Reading an antibody interface on SsgA, one variant at a time

The surface that this antibody covers on its target, the sporulation and cell division protein SsgA from Nocardioidaceae, has two main parts. One is a strand running from V4 through A9 to W11, with T20, V21 and E22 on a second strand. The other is a helix that presents N99, E102, L106 and E110, with W98 at its start. The patch is mostly greasy, but it carries acidic residues at D7, E22, E102 and E110, and strand backbone that can take part in hydrogen bonds.

Target sequence: MARVVVDTAGWIRGETDAETVEVQMRYDPADPLAVTLAVRGPQGEDTWVFGRDLLADGLRSMVPVGEGAVQVQATSVLTEVSRADSSGAVTVLRLPWWNTREFIRLSQSEVPRGRELCDVDSWVTALTATQEP

The binder is an antibody Fv with a heavy chain (HC) and a light chain (LC), each numbered sequentially from its first residue. Structures and outcomes alike are computed, not measured: the effect of each sequence change is inferred from how a model judges the predicted interface.

Starting design: VH: DVQLQESGPSLVKPSQTLSLTCSVTGDSEISIYYSWIRKFPGNRLEYMGFVYYSGGTNYNPSLKSRISITRDTSKNQYYLDLNSVTTEDTATYYCANLYRHYWGQGTLVTVSA VL: DIVLTQSPATLSVTPGNSVSLSCRASQSDFLFLHWYQQKSHESPRLLIKYAIFQASGIPSRFSGSGSGTDFTLSINSVETEDFGMYFCQQDFPLRITFGGGTKLEIK

In the starting design, HC I30 and I32 lie against the target's helix and strand, HC Y99 and R100 meet V5 and D7, and the light chain covers W11, E22 and W98. This design is the first template. Each variant is compared with the template of the moment, which changes only when a variant is predicted to be better.

Imagine a version of the template that differs only by HC I30M + LC L94R. HC I30, in CDR-H1, packs against the target's A2, L106 and E110; LC L94, in CDR-L3, packs against W98. How would its predicted affinity compare? It is predicted to be lower, so the template stays. The variant's own contacts cannot be modelled with confidence. One possible reason is that a charged arginine suits the face of W98 less well than a greasy leucine, but the pair does not show which replacement matters.

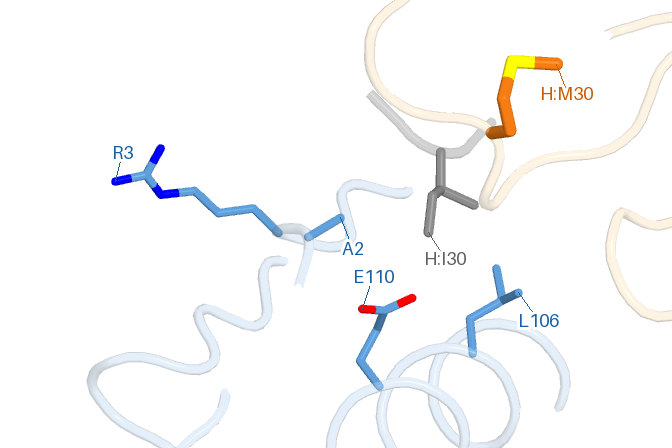
HC I30M laid onto the earlier design's pose, near the target's A2, R3, L106 and E110, with the old side chain gray, the new one orange and the target's residues blue. In every panel, a dashed line is a polar contact in that particular model; a bond that most other predictions lack is treated as absent in the text.

What does HC I30F + HC S54T do to predicted binding? I30 has the contacts just described, and S54, in CDR-H2, hydrogen-bonds to the target's E102. The computed result is weaker binding, and the template is kept. Again no reliable contacts can be given for the new side chains. Phenylalanine is bulkier than isoleucine and may not fit the same space, though the change at S54 could equally contribute.

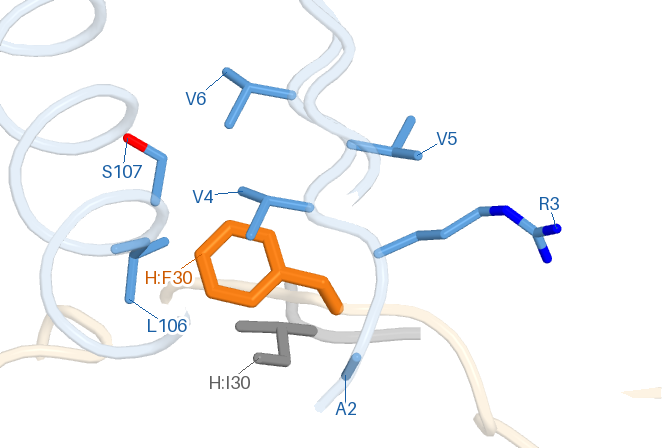
HC I30F laid onto the earlier design's pose, near the target's A2, R3, V4, V5, V6, L106 and S107.

Categorise HC Y99N + LC L94P: affinity-enhancing, affinity-reducing or affinity-neutral? Y99, in CDR-H3, packs on the target's V6 and D7, and its side chain hydrogen-bonds to the backbone of V5. L94 packs on W98. The prediction is affinity-enhancing, by a large margin, and this variant becomes the template. N99 still packs on V6 and D7, and its side chain now hydrogen-bonds to the backbone of D7. P94 only grazes W98. Elsewhere, the backbone of HC I30 gains a hydrogen bond with the backbone of V5, while some light-chain packing on E22 and W98 is lost. A plausible reading is that a compact polar side chain suits the strand here better than a large ring, but the proline came with it.

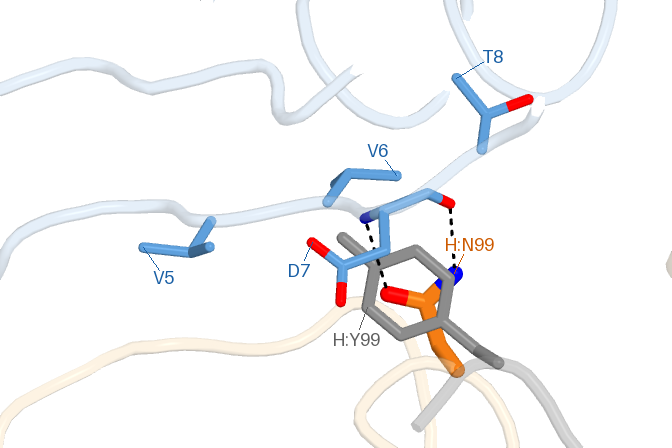
HC Y99N, near the target's V5, V6, D7 and T8.

Suppose the new template is altered only by HC Y53F + LC Y50G. HC Y53 packs on the target's L106. LC Y50, in CDR-L2, packs on T8 and A9 and hydrogen-bonds through its side chain to the backbone of T8. Would the predicted affinity be higher, lower or much the same? Lower, according to the model, and the template does not change. F53 keeps its contact with L106, whereas G50 has only a faint contact with T20. Glycine has no side chain to replace the lost packing, so position 50 is the likelier source of the harm, even though LC K49 picks up a salt bridge with D7.

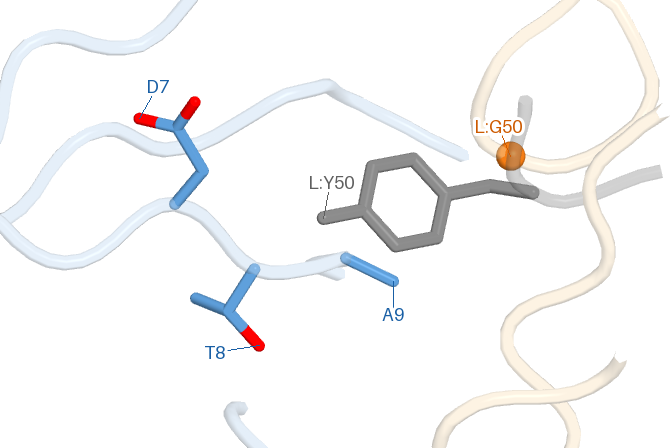
LC Y50G, near the target's D7, T8 and A9.

What happens to predicted binding with HC Y52S + HC R100P? Y52 packs on the target's E102; R100 packs on V5 and D7 and forms a salt bridge with D7. Binding is expected to weaken greatly, so the template remains. S52 has no lasting contact with the target, and P100 touches only V5. The whole pose shifts, and HC N99 loses its packing on V6. Proline carries no charge to pair with D7, which probably contributes, although the loss of the Y52 ring may too.

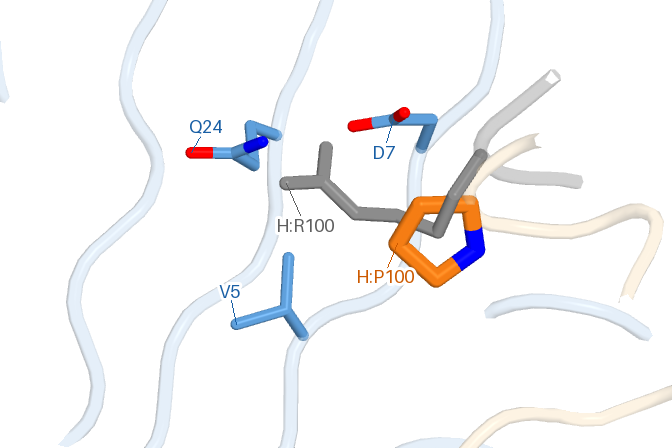
HC R100P, near the target's V5, D7 and Q24.

Would you class HC N99H + LC F53L as affinity-enhancing, affinity-reducing or affinity-neutral? N99 packs on the target's V6 and D7 and hydrogen-bonds to the backbone of D7. LC F53 packs on T20, V21 and E22. The predicted class is affinity-reducing, strongly so, and the template stands. The model does not place the variant well enough to describe its contacts. Histidine is bulkier than asparagine and leucine lacks an aromatic ring, so either position could be at fault.

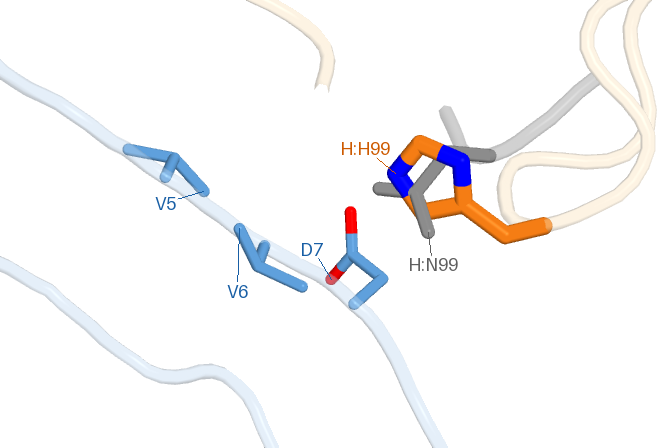
HC N99H, near the target's V5, V6 and D7.

Take the template and change only HC N99F + HC R100T. These neighbours in CDR-H3 both engage D7, N99 by a hydrogen bond to its backbone and R100 by a salt bridge. How should the predicted affinity move? It falls far below the template's, which is retained. The new contacts are too uncertain to list. Neither phenylalanine nor threonine carries a positive charge, and phenylalanine also lacks the amide, so a poorer match to D7 is a reasonable inference.

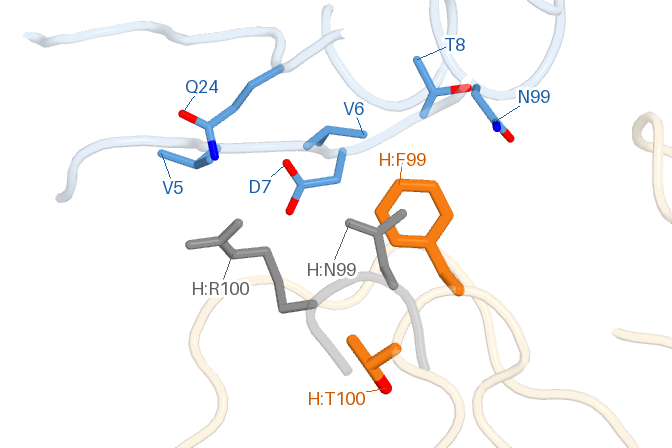
HC N99F and R100T, near the target's V5, V6, D7, T8, Q24 and N99.

What does LC F53Y + LC F92L do to predicted binding? F53 packs on the target's T20, V21 and E22, and F92, in CDR-L3, packs on P96. The model expects weaker binding, and the template carries on unchanged. Y53 keeps all of F53's packing and even adds a side-chain hydrogen bond to the backbone of T20. L92, however, has no steady contact with the target, and HC N99 loses V6. The missing aromatic contact with P96 may outweigh the added hydrogen bond, though the two changes are not separated.

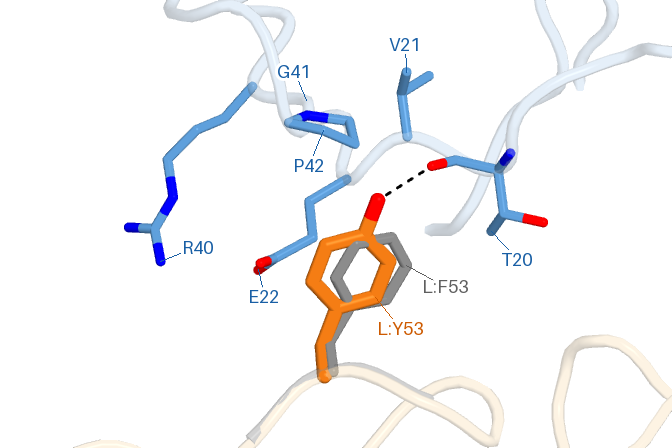
LC F53Y, near the target's T20, V21, E22, R40, G41 and P42.

Categorise HC I30V + HC I32V by its effect on predicted affinity. In the template, I30 packs on the target's A2, V4, L106 and E110, with backbone-to-backbone hydrogen bonds to R3 and V5; I32 packs on V6 and L106. The pair is predicted to be affinity-neutral, so it is not carried forward. V32 keeps both contacts. V30 keeps E110 and the backbone bond to R3 but loses the rest. Valine is only slightly smaller than isoleucine and just as greasy, which may explain the tolerance, but the contacts lost at position 30 would have suggested a penalty that does not appear.

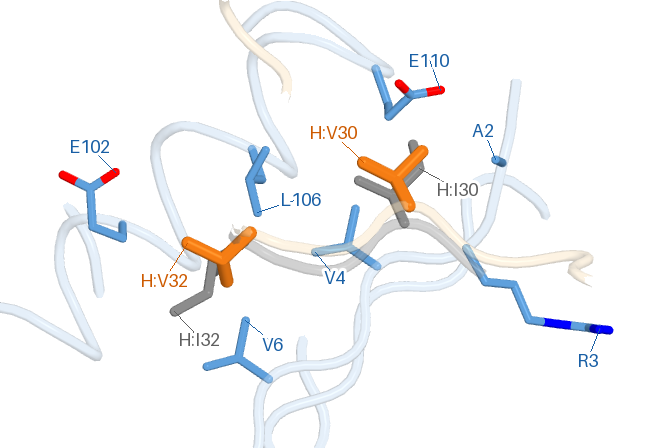
HC I30V and I32V, near the target's A2, R3, V4, V6, E102, L106 and E110.

Consider a binder identical to the template except for LC Y50L + LC I52S. Y50 packs on the target's T8 and A9 and hydrogen-bonds to the backbone of T8; I52 has no steady contact with the target. Is its predicted affinity higher, lower or unchanged? It comes out lower, and the template is kept. L50 packs on A9, T20 and E22 but loses T8, while S52 is as silent as I52 was. Leucine offers neither tyrosine's ring nor its hydroxyl, which probably matters here.

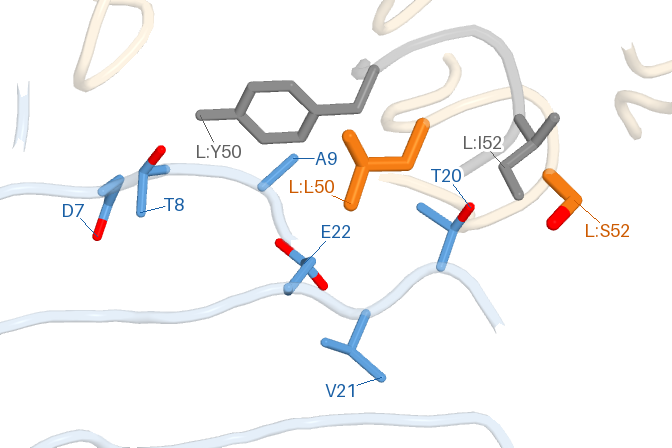
LC Y50L and I52S, near the target's D7, T8, A9, T20, V21 and E22.

How does LC Y50H + LC F53S affect predicted binding? Both residues sit in CDR-L2, with Y50 on the target's T8 and A9 and F53 on T20, V21 and E22. A severe weakening is predicted, leaving the template in place. No trustworthy contacts emerge for either new side chain. Serine is too small to replace phenylalanine's packing, a likely part of the loss, but the share due to histidine is unknown.

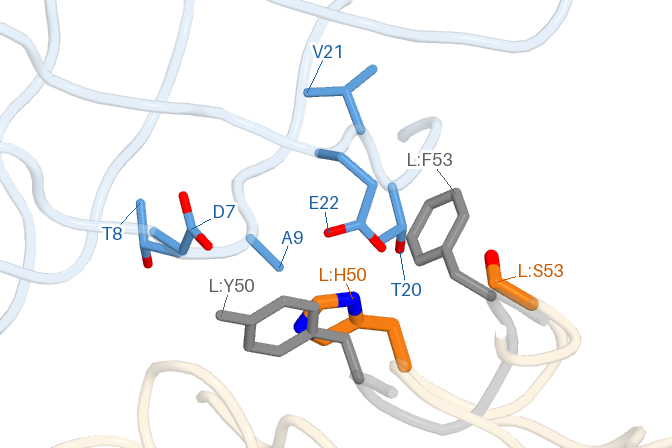
LC Y50H and F53S, near the target's D7, T8, A9, T20, V21 and E22.

Is HC I32L + LC F30D affinity-enhancing, affinity-reducing or affinity-neutral? I32 packs on the target's V6 and L106, and LC F30, in CDR-L1, packs on V77 and L78. The computed answer is affinity-neutral, and the template continues. L32 holds V6 and exchanges L106 for E102. D30 makes no steady contact, and HC N99 loses V6. Leucine is as greasy as isoleucine and similar in size, so its acceptance is unsurprising. The F30 contacts seem to count for little, unless one change hides the effect of the other.

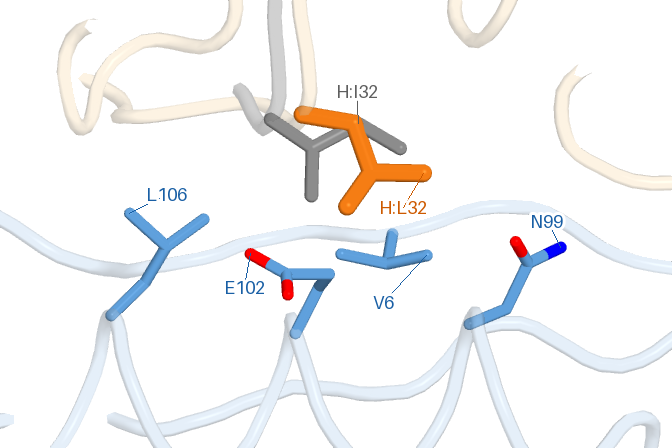
HC I32L, near the target's V6, N99, E102 and L106.

Picture the template with only HC Y53P + LC Y50F. HC Y53 packs on the target's L106; LC Y50 packs on T8 and A9 and hydrogen-bonds to the backbone of T8. What becomes of the predicted affinity? It rises plainly, and this variant is the new template. P53 keeps L106. F50 gives up the hydrogen bond but packs on D7, T8 and A9. Around them, HC S28 now packs on A2, the side chain of HC S31 hydrogen-bonds to the backbone of V5, and LC K49 packs on E22, while LC F32 loses W11. The result suggests that the ring at LC 50 matters more than its hydroxyl, but the credit is shared with the proline.

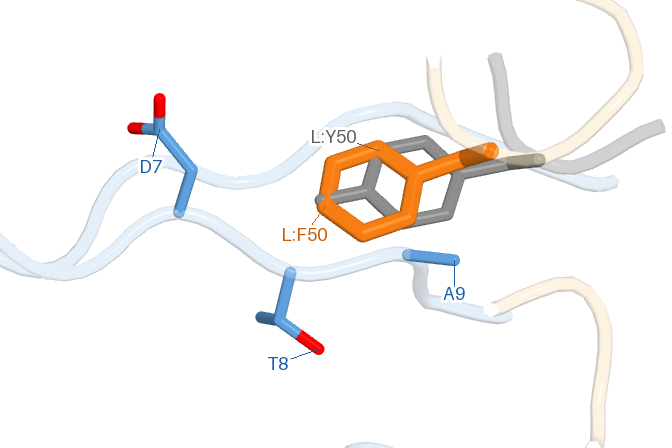
LC Y50F, near the target's D7, T8 and A9.

What does LC F30L + LC F50W do to predicted binding? F30 now has only a light contact with the target's W11, and F50 packs on D7, T8 and A9. Nothing notable: binding is predicted to hold steady, and the template is not replaced. L30 packs on W11, and W50 keeps F50's contacts and adds E22. In exchange, HC S28 loses A2 and LC K49 loses its packing on E22. Tryptophan is larger but still aromatic, which fits the idea that position 50 wants a ring.

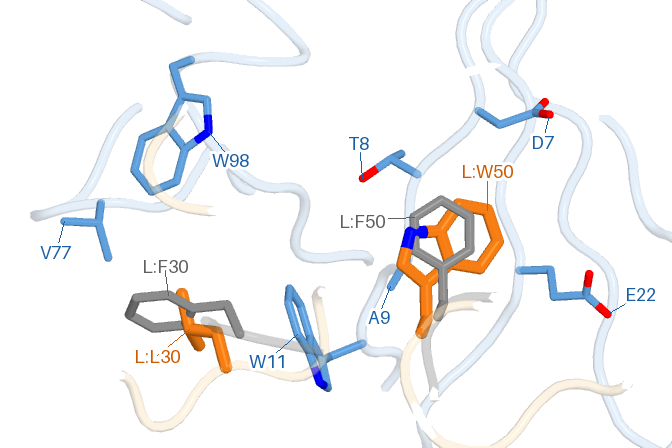
LC F30L and F50W, near the target's D7, T8, A9, W11, E22, V77 and W98.

Categorise HC S28T + HC N99Q in the same way. S28 packs on the target's A2; N99 packs on V6 and D7 and hydrogen-bonds to the backbone of D7. The pair is predicted to be strongly affinity-reducing, so the template survives. T28 has no steady contact. Q99 packs on V6 but loses D7 entirely, and HC S31 loses its hydrogen bond to V5. Glutamine has the same amide as asparagine on a longer chain, so length alone may spoil the fit, with some contribution possible from position 28.

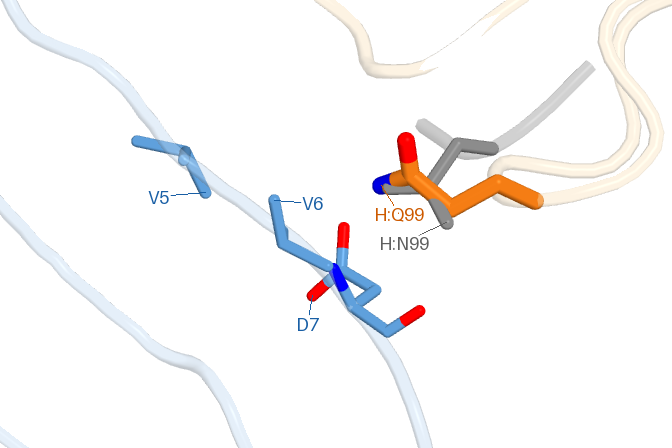
HC N99Q, near the target's V5, V6 and D7.

If LC K49G + LC F50L were the only difference from the template, how would the predicted affinity compare? K49, a framework residue, packs on the target's E22 and forms a salt bridge with it; F50 packs on D7, T8 and A9. It is predicted to be much lower, and the template holds. The contacts of the altered pair cannot be drawn with confidence. Glycine cannot offer a charge to E22, and leucine cannot offer a ring, so both losses are plausible causes.

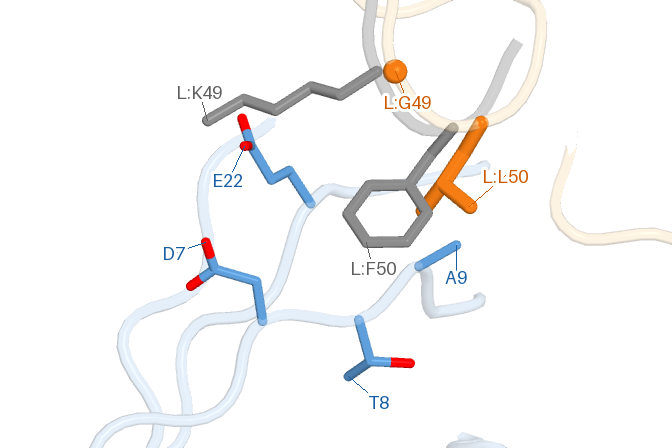
LC K49G and F50L laid onto the earlier design's pose, near the target's D7, T8, A9 and E22.

What is the expected effect on binding of LC F30D + LC L31V? F30 lightly touches the target's W11, and L31, its neighbour in CDR-L1, packs on W11. Binding is predicted to strengthen, and the variant becomes the template. D30 touches W11 as lightly as F30 did, and V31 makes only slight contact with A9, W11 and T20. LC F32, however, regains its packing on W11. The smaller valine may leave more room for that ring, but the contacts alone do not settle the matter.

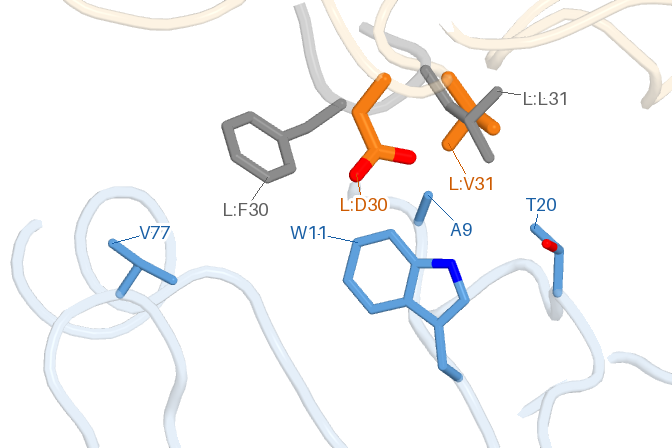
LC F30D and L31V, near the target's A9, W11, T20 and V77.

That last template is the best design overall, predicted to be far better than the starting one. It differs by HC Y53P + HC Y99N + LC F30D + LC L31V + LC Y50F + LC L94P.

Final design: VH: DVQLQESGPSLVKPSQTLSLTCSVTGDSEISIYYSWIRKFPGNRLEYMGFVYPSGGTNYNPSLKSRISITRDTSKNQYYLDLNSVTTEDTATYYCANLNRHYWGQGTLVTVSA VL: DIVLTQSPATLSVTPGNSVSLSCRASQSDDVFLHWYQQKSHESPRLLIKFAIFQASGIPSRFSGSGSGTDFTLSINSVETEDFGMYFCQQDFPPRITFGGGTKLEIK

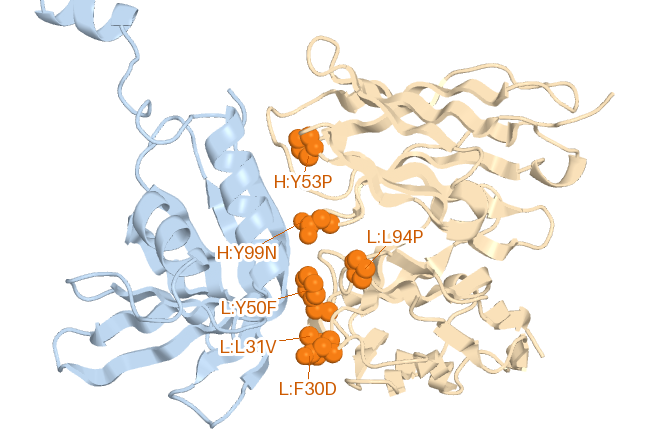
The whole final complex, with the target pale blue, the binder pale orange and the side chains that differ from the start shown as orange spheres.

What, then, does this surface want? The predictions favor a compact polar residue at HC 99, where asparagine packs on V6 and D7 and bonds to the backbone of D7. Tyrosine, histidine, phenylalanine and glutamine all fare worse there, though always alongside another change. Next to it, HC 100 favors arginine, whose charge pairs with D7; both variants that remove it fall far, again in company. LC K49 plays a similar part opposite E22, on the evidence of a single paired variant.

LC 50 favors an aromatic side chain over T8 and A9. Phenylalanine and tryptophan are predicted to serve about equally and tyrosine is workable, while glycine, leucine and histidine appear only in weaker variants. LC 53 favors phenylalanine against T20, V21 and E22, and LC F92 looks worth keeping beside P96.

At HC 30 and 32, medium-sized greasy side chains suit the helix and strand. Valine is tolerated at both and leucine at 32, whereas methionine and phenylalanine at 30 occur only in weaker pairs. HC 53 can hold L106 with tyrosine, phenylalanine or proline, and LC 30 is forgiving. At LC 94, proline belongs to the best design, while arginine appears only in a weaker one. The things to avoid are losing the positive charges that face D7 and E22, enlarging HC 99, and removing the ring at LC 50. Because every variant joins two replacements, each of these lessons is best held as a strong hint and tested alone.